The chosen site on this target sets two chemical tasks side by side. The first is a nonpolar patch formed by the target's W67, P82 and I130, with the positive charge of R132 at its edge. The second is another nonpolar patch, F8, P115 and V116, bordered by charges of both signs: K10, R117, E123 and D125. A binder must bury greasy surface in both places without leaving the neighboring charges unanswered.

The target was a putative gamma-glutamylcyclotransferase from a Pseudonocardiales bacterium, possibly one domain of it. Target sequence: MQRPWRCFVKPISGRLHQANSTSSGQLVQSLEGTCRLFVYGTLLLNDVVNTLIDRIPRYKDATAPGWRVVCLPQRVYPGLVPGQGQANGKIFTDLTDAEWITLDAFEDPAYALTPVRVLHPLEADALTYIWRGDHVDQPWSTADFGRDDLIDYLDRCRRWRRRYEQRRS

The binder was a 63-residue helical miniprotein. Starting sequence: NKLKKVIAEFLEKVEKHKAKDVSELNSYYIELYDKLPEKDQRAFFDFYFAFKKAFIKAQKEQQ

Predicted starting complex, target first:
């Protein structure tokens, strides 16, 4: 699914599919707000998010049971993989379509945007970037992301954003 | 149909590996989710979440 945030959280109903095909699904998504994004890595850092989309979206703290945040080979950013315990993170609740496109373009191609259910503490459906490549069996957290690593990472984000905006213009 | 095959494959993995926790279920979920065409992915997600809920409940009742 190339842009799952446009259609994933739509309810599935046999009678809705039969009577009013796609219209009721689109209406439900519009009335219930935008799709949620569960973030667990560098997008927890406000400076990173602000560099990419020029604002901090509305968010709530959330957890994802049965997932782990782990180090990736040759990368300073982490991946989400199955594992014991839970992943701690946030759900962004008000991303615009343009912001979804920007963040999705930023993400490593080895991530796959995948639906999961998270707790805040109530259950909520969300999309999240699950790592499909190789990982290191070592926990990752923002606490391990030092000040020099953050400065360097932000510079990379700024350069990426400039090139991204030039490609689109 | 492809969805029925993937659901059957999921249940077979749970049985074959004697899955004991949610992380194992999550592993089977992402492997099989990727095999489905877009039109079936929402239904598989709904199945998986319902199964996961029942699995957790059954584990609590065994304690």
């Amino acid at each position: 699914m190339q842009r799952p945030w446009r259609c994933f959280v739509k309810p599935i109903s046999g009678r809705l599919h039969q009577a009013n095909s796609t219209s009721s699904g689109q209406l439900v998504q519009s009335l219930e707000g935008t799709c949620r994004l569960f973030v667990y890595g560098t997008l927890l850092l406000n400076d990173v998010v602000n560099t990419l989309i020029d604002r901090i979206p509305r968010y709530k703290d959330a957890t994802a049971p049965g997932w782990r945040v782990v180090c990736l080979p040759q990368r300073v950013y982490p991946g989400l993989v199955p594992g014991q315990g839970q992943a701690n993170g946030k759900i962004f609740t008000d991303l615009t379509d343009a912001e979804w496109i920007t963040l999705d373009a930023f993400e490593d191609p080895a991530y796959a945007l995948t639906p999961v259910r998270v707790l805040h503490p109530l259950e909520a459906d969300a999309l999240t970037y699950i790592w499909r490549g190789d990982h290191v069996d070592q926990p990752w957290s923002t606490a391990d992301f030092g000040r020099d690593d953050l400065i360097d990472y932000l510079d990379r984000c700024r350069r990426w954003r400039r090139r991204y905006e030039q490609r689109r213009s | 149909n492809k969805l029925k095959k993937v659901i059957a494959e999921f249940l077979e993995k749970v049985e074959k590996h004697k899955a004991k926790d949610v992380s194992e279920l999550n592993s089977y979920y992402i492997e099989l989710y990727d095999k489905l065409p877009e039109k079936d992915q929402r239904a598989f997600f709904d199945f998986y979440f319902a199964f996961k809920k029942a699995f957790i409940k059954a584990q609590k009742e065994q304690q």

All structures and outcomes here were computed with a structure prediction model, by comparing predicted interfaces; none was measured.

In the starting model, helix 2 of the binder covered the first patch. Its I30 lay against the target's W67, P82 and I130, its N26 hydrogen-bonded to the backbone of P65 and G66, and its D34 formed a salt bridge with R132. Helix 3 covered the second patch, with F45 against F8, P115, V116 and D125, F49 against R117, R42 against F8, and K53 paired with E123. Each mutant below was compared with the incumbent, the best design up to that point.

The first mutant combined E to D at position 38 with D to G at position 46, both on helix 3. In simulations of the complex with the target, this variant was predicted to bind far less favorably than the incumbent, so the starting design was kept. E38 had only grazed the target's C7, and D46 had made no lasting contact. The mutant gave no reliable placement on the target, and the old contacts do not explain so large a loss. One possibility is that glycine, which is flexible, loosened the helix.

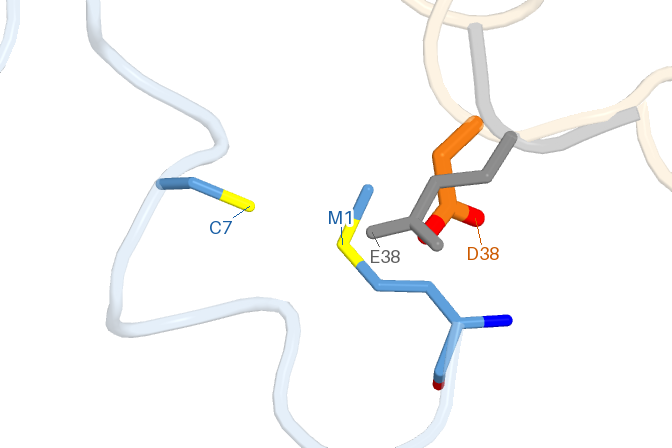
E38D, with the old side chain in gray, the new one in orange and the target's M1 and C7 in blue, laid onto the earlier design's pose. In every panel, a dashed line is a polar contact in that particular model; the text follows the consensus of the predictions, so the two can differ.

Next came F to M at position 45 with F to V at position 49, again on helix 3. When these mutations were applied, contact with the target was predicted to weaken greatly, and the incumbent stood. F45 had rested on F8, P115, V116 and D125 of the target, and F49 on R117. No dependable pose remained for the mutant. Losing two aromatic rings at once probably left the second patch poorly filled, though the pair cannot be separated.

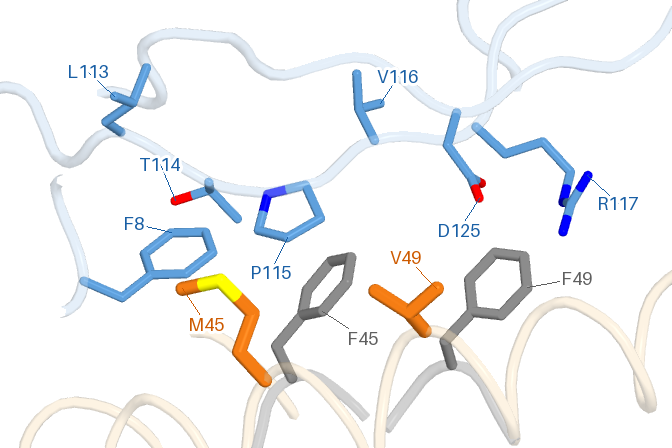
F45M and F49V near the target's F8, P115, V116, R117 and D125.

The third mutant carried I to W at position 30 on helix 2 and R to I at position 42 on helix 3. Edited this way, the binder was expected to bind the target much less strongly, and the mutations were dropped. I30 had sat among the target's W67, P82 and I130, while R42 had touched F8 and hydrogen-bonded to its backbone. The model could not place the mutant with confidence. Tryptophan may simply have been too bulky for the space isoleucine had occupied, but the change at position 42 may also have contributed.

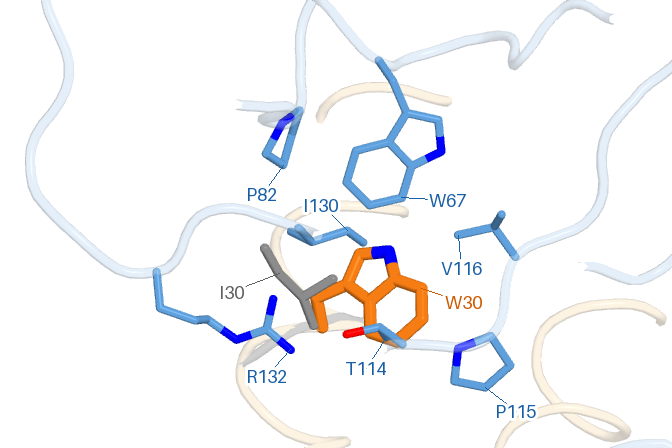
I30W beside the target's W67, P82, I130 and R132, laid onto the earlier design's pose.

Here E to Y at position 38 and R to Y at position 42 were examined together. Binding to the target was predicted to be greatly diminished by them, and the starting design remained the incumbent. E38 had offered only a glancing contact with C7, whereas R42 had both touched F8 and hydrogen-bonded to its backbone. With no trustworthy pose for the mutant, the fate of the new tyrosines is unknown. Two added rings may have crowded this end of helix 3.

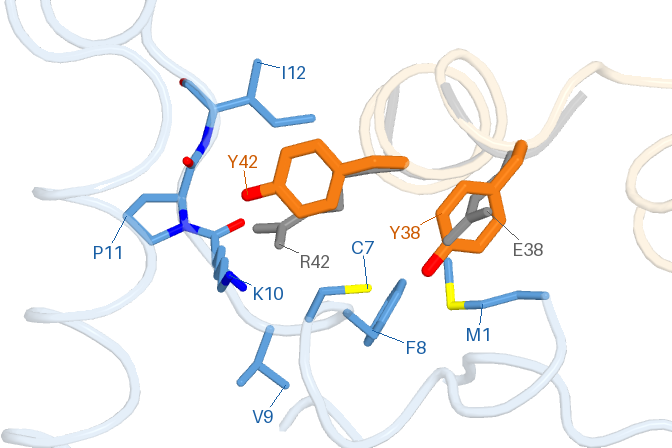
E38Y and R42Y near the target's C7, F8 and K10, laid onto the earlier design's pose.

The fifth mutant had S to V at position 27 on helix 2 and A to K at position 50 on helix 3. In simulations of the complex, it was predicted to bind more favorably than the incumbent, and both mutations were carried forward. Residue 27 lay against the target's P82 before and after, and residue 50 made no lasting contact in either form. N26 even lost its hydrogen bond to the backbone of P65. Valine is the less polar partner for proline, which may have helped, but the contacts do not account for the gain or assign it to either mutation.

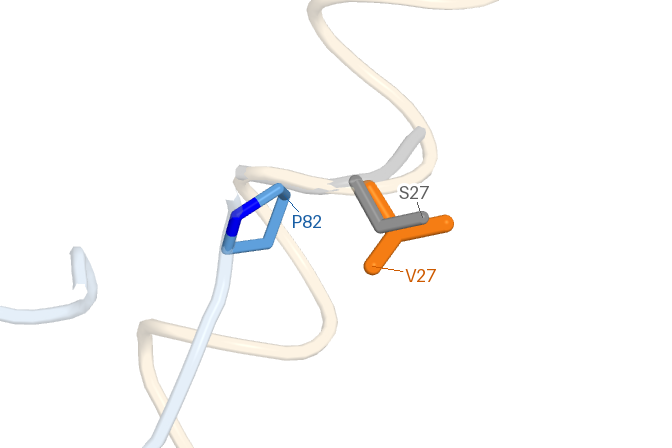
S27V against the target's P82.

To that design were added I to L at position 30 and K to L at position 52. When these were applied, contact with the target was predicted to strengthen, and both were kept in a new incumbent. L30 touched the same target residues as I30: W67, P82, I130 and R132. Position 52 changed more, from a lysine grazing P65 to a leucine lying against R117. N26 regained its hydrogen bond to the backbone of P65, and F49 reached E123. Removing a positive charge from the neighborhood of R117 may have helped, though the two mutations were not tested apart.

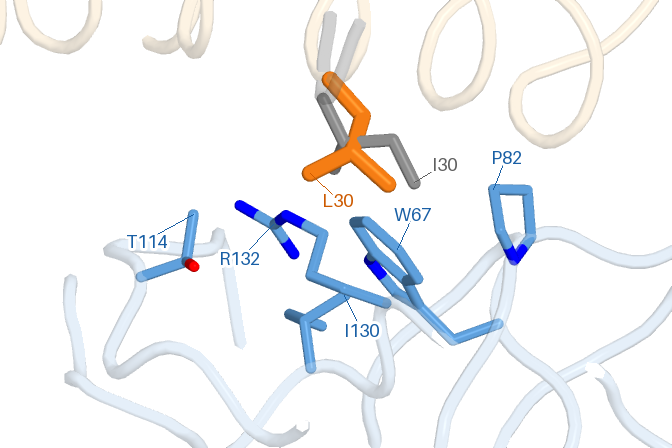
I30L among the target's W67, P82, I130 and R132.

S to G at position 23 was then paired with I to L at position 56. If the binder were edited this way, it would be expected to bind about as strongly, so the incumbent was retained. S23, on helix 2, had rested on G66, G83 and Q84 of the target; G23 only brushed G66, P82 and G83. Residue 56 skimmed R117 in both forms. The serine's small contact area probably contributed little.

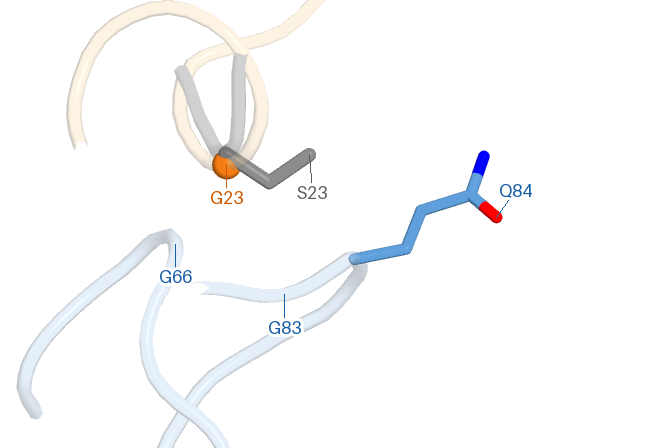
S23G near the target's G66, G83 and Q84.

Here D to T at position 21 and V to I at position 27 were examined. Binding was predicted to be essentially unaffected by them, and neither was adopted. D21, in the loop before helix 2, had hydrogen-bonded to the target's Q84, a contact that T21 did not replace. I27 stayed against P82 as V27 had. The lost hydrogen bond was probably worth little, perhaps because it lay at the edge of the interface.

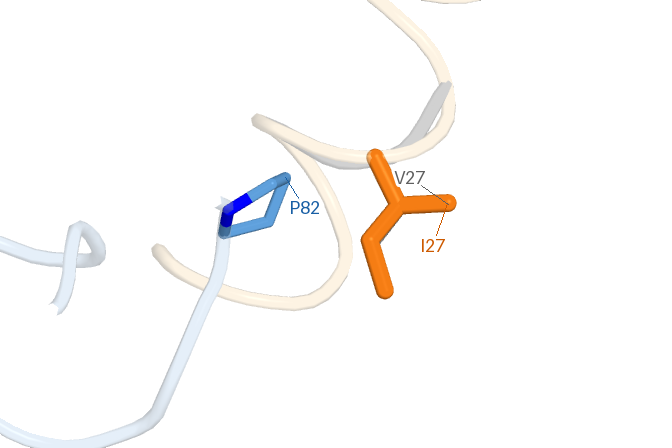
V27I against the target's P82, with the old binder laid onto the new pose.

The ninth mutant joined V to M at position 22 on helix 2 with R to F at position 42 on helix 3. In simulations of the complex, it was predicted to bind far less favorably than the incumbent, which was kept. V22 had touched G66, and M22 moved to P65. In the incumbent, R42 lay on F8 and hydrogen-bonded to the backbone of C7, despite the nearby like charge of the target's K10. F42 held no lasting contact, and the binder shifted, costing Y29 its hydrogen bond to the backbone of P115. Phenylalanine cannot replace the arginine's hydrogen bond, which may be part of the reason.

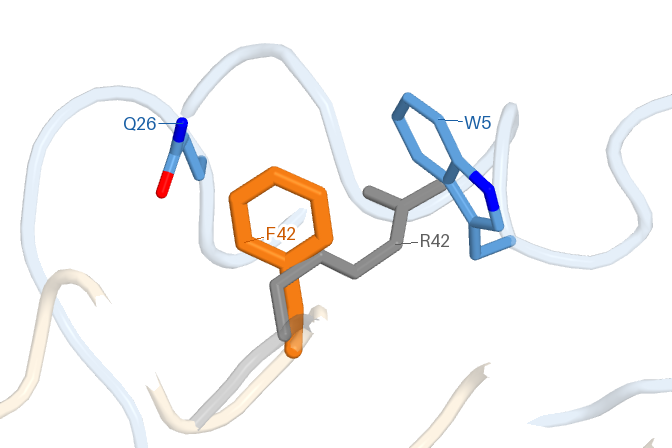
R42F near the target's W5 and Q26, with the old binder laid onto the new pose.

Q to R at position 41 and F to D at position 49 followed. When they were applied, contact with the target was predicted to persist nearly unchanged, and the incumbent stayed. Residue 41 made no lasting contact in either form. F49 had lain across R117, E123, A124 and D125; D49 instead formed a salt bridge with R117, while K53 lost its own with E123. The new charge pairing may have offset the lost nonpolar contact.

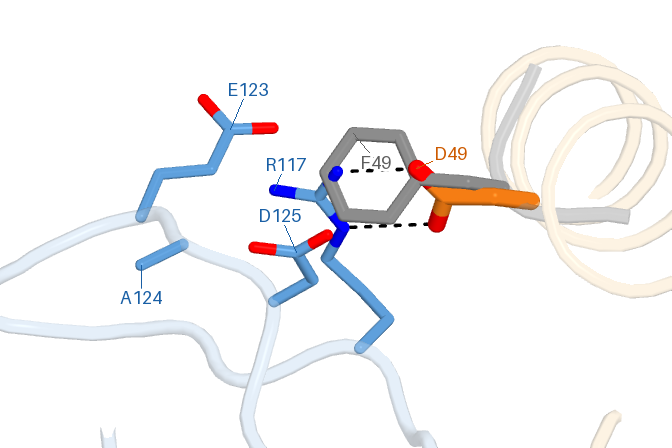
F49D among the target's R117, E123, A124 and D125.

The next mutant had Y to F at position 29 and K to R at position 53. With these mutations the binder would be expected to bind about as strongly, and they were not carried forward. Y29 had hydrogen-bonded to the backbone of P115; F29, lacking the hydroxyl, only skimmed T114 and P115. R53 preserved the salt bridge with the target's E123, as expected of another positively charged side chain.

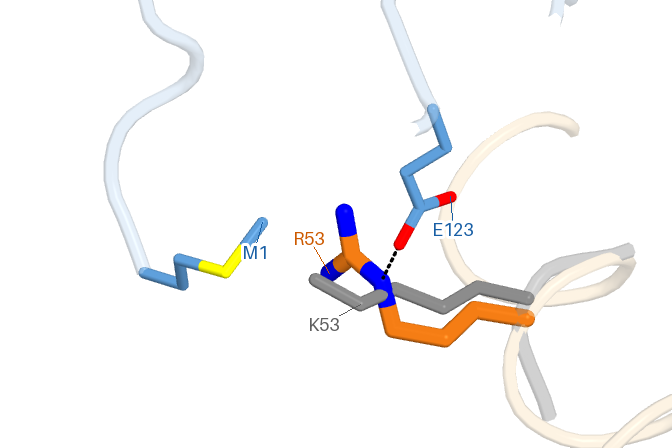
K53R near the target's M1 and E123.

Here R to Y at position 42 and F to D at position 45 were examined together. Binding was predicted to be greatly diminished by them, and the incumbent stood. Y42 left F8 for the target's R6, and D45 kept only P115 of the four residues F45 had covered. The binder shifted, and F49 moved onto P115 and V116. A charged aspartate is poorly suited to a nonpolar patch, which may explain much of the loss, though Y42 could share the blame.

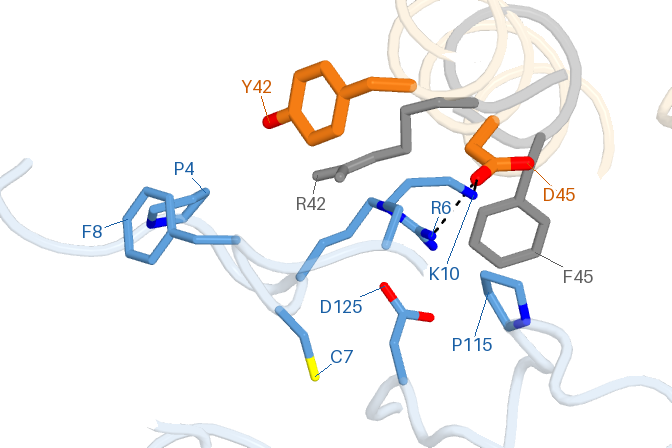
R42Y and F45D near the target's R6, C7, F8, P115 and D125.

The same F to D at position 45 was then paired with D to Y at position 34 on helix 2. In simulations of the complex, this variant was predicted to bind far less favorably than the incumbent, which remained. D34 had formed a salt bridge with R132; Y34 instead hydrogen-bonded to T114 and to the backbone of L113. D45 again kept only P115, and the pose again shifted. The repeated loss makes the buried charge at position 45 a likely common cause, without clearing Y34.

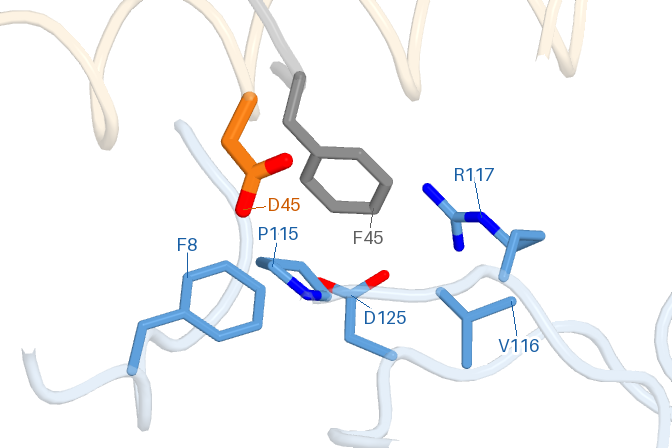
F45D near the target's F8, P115, V116 and D125.

D to S at position 21 was combined with F to W at position 45. When these were applied, contact with the target was predicted to persist at about the same strength, and the incumbent was kept. S21 lost the hydrogen bond to Q84. W45 held all the former contacts, F8, P115, V116 and D125, and added R117. Another large aromatic side chain evidently could fill this place in the model.

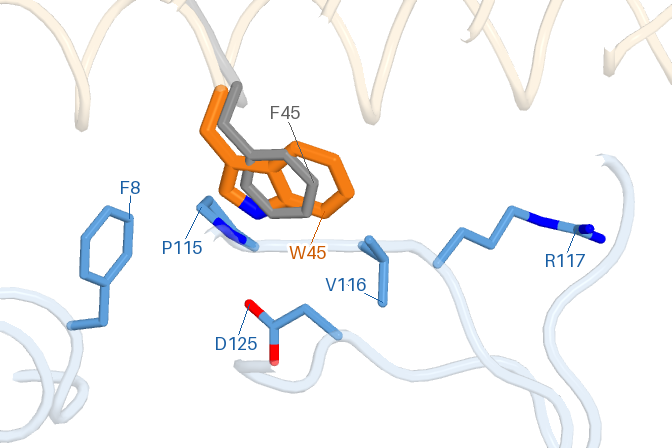
F45W among the target's F8, P115, V116, R117 and D125.

The fifteenth mutant returned V to S at position 27 and changed F to Y at position 45. So edited, the binder would be expected to bind about as strongly, and the incumbent was unchanged. S27 still touched P82. Y45 remained against P115, V116 and D125 but left F8, while hydrogen-bonding to the backbone of V116. That added polar contact may have compensated for the one given up.

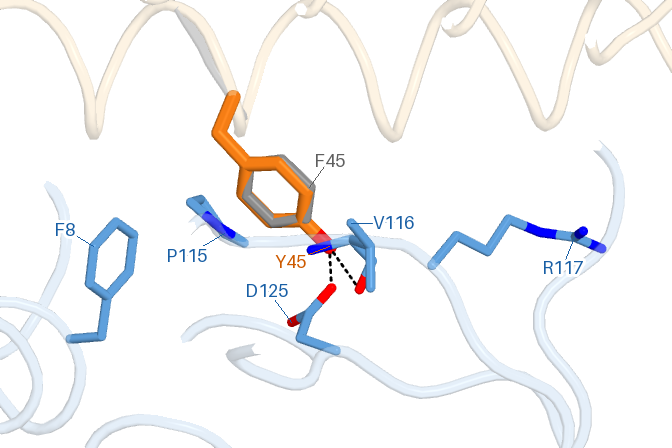
F45Y near the target's F8, P115, V116 and D125, with the old binder laid onto the new pose.

Here R to L at position 42 and F to K at position 49 were examined. Binding was predicted to be little affected by them, and neither was adopted. L42 stayed on F8 without the arginine's hydrogen bond to the backbone of C7, but also without its like charge near K10. K49 formed a salt bridge with D125, while K53 lost its pairing with E123. These exchanges may have roughly balanced.

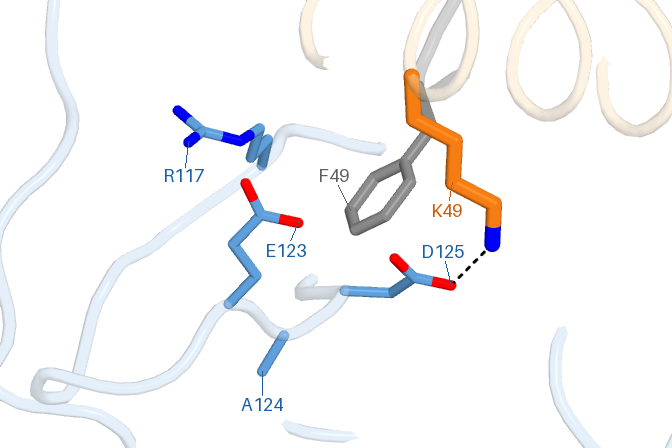
F49K near the target's R117, E123, A124 and D125.

Y to L at position 33 on helix 2 was joined with E to P at position 38. In simulations of the complex, this variant was predicted to bind less favorably than the incumbent, which was retained. Y33 had rested on T114 and P115; L33 merely grazed T114. P38 traded a slight touch on Q2 for one on N20, the binder shifted, and R42 came off F8. Proline often disrupts helices, so it may have disturbed helix 3, but the smaller residue at position 33 is an equally open explanation.

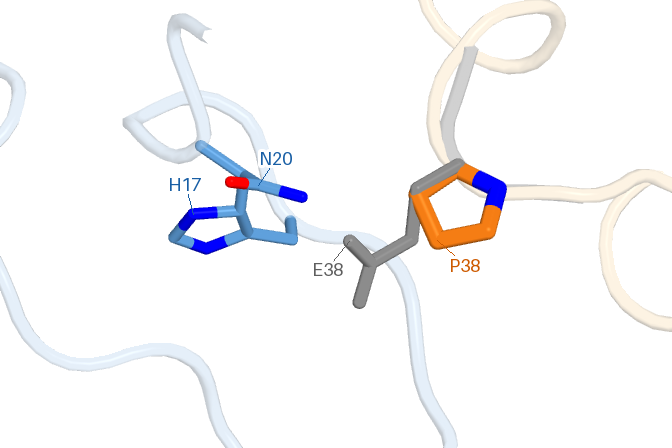
E38P near the target's H17 and N20, with the old binder laid onto the new pose.

L to I at position 30, reversing an earlier change, was tested with E to D at position 38. When these were applied, contact with the target was predicted to persist about as before, and the incumbent stood. I30 touched W67, P82, I130 and R132 exactly as L30 had, and D38 came to rest against the target's K10. The two side chains at position 30 are alike in size and polarity, which fits the small effect.

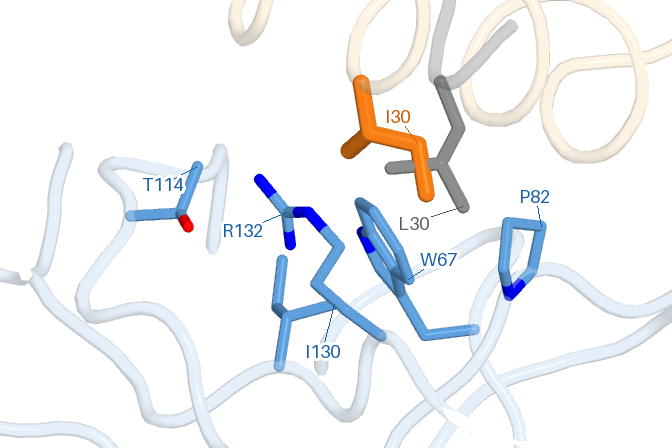
L30I among the target's W67, P82, I130 and R132.

The last mutant paired V to I at position 27 with F to L at position 45. If the binder were edited this way, it would be expected to bind less strongly, and the incumbent was kept. I27 stayed on P82, but L45 retained only P115, losing F8, V116 and D125. The pose shifted, and R42 also left F8. Leucine is nonpolar but smaller than phenylalanine and lacks its ring, so it may have left the patch underfilled.

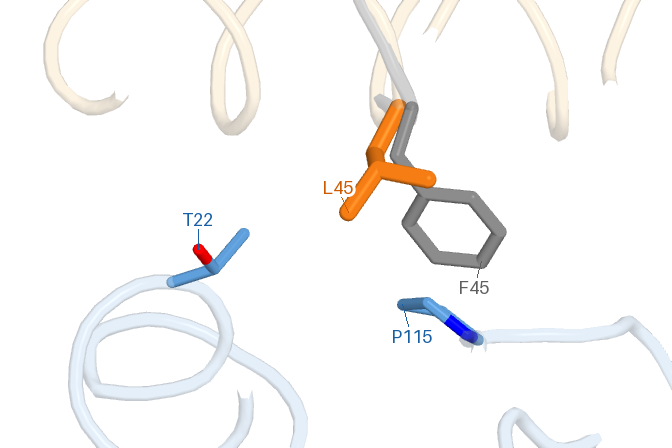
F45L near the target's T22 and P115, with the old binder laid onto the new pose.

The best design was therefore the one carrying S27V, I30L, A50K and K52L, predicted to bind far more favorably than the start. Final sequence: NKLKKVIAEFLEKVEKHKAKDVSELNVYYLELYDKLPEKDQRAFFDFYFKFLKAFIKAQKEQQ

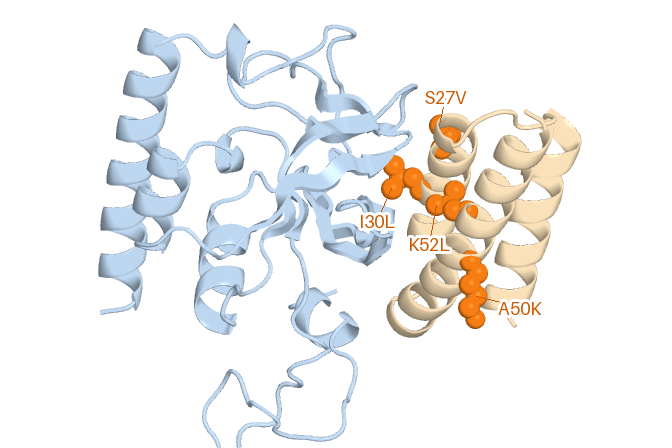
The whole final complex, with the target in pale blue, the binder in pale orange and the side chains that differ from the start as orange spheres.

Taken together, the predictions favor a binder that sets a large aromatic residue at position 45 against the target's F8, P115 and V116. Phenylalanine, tryptophan and tyrosine all served there, whereas every mutant with methionine, leucine or aspartate fared worse, always alongside a second change. At position 30, a medium-sized nonpolar side chain suits the patch of W67, P82 and I130. Leucine and isoleucine seemed interchangeable, while tryptophan appeared only in a mutant that failed badly in the model. Position 27 needs only modest contact with P82, and serine, valine and isoleucine were all tolerated there.

The charged rim allows more freedom. Position 49 accepted phenylalanine, aspartate or lysine in the improved design, since the target offers both R117 and acidic partners. A positive residue at position 53 can pair with E123, and an acidic one at position 34 with R132, although losing the first pairing was tolerated and the second was never tested alone. At position 42, arginine or leucine can cover F8; the aromatic replacements accompanied large losses, but never by themselves. The hydrogen bonds from D21 to Q84 and from Y29 to the backbone of P115 appear dispensable. Leucine at position 52, against R117, came in with a gain it shared with the change at position 30.

What the predictions most clearly advise against is a charge or an undersized side chain at position 45. Proline at position 38 and glycine at position 46 also deserve caution, though each was seen only once and in company.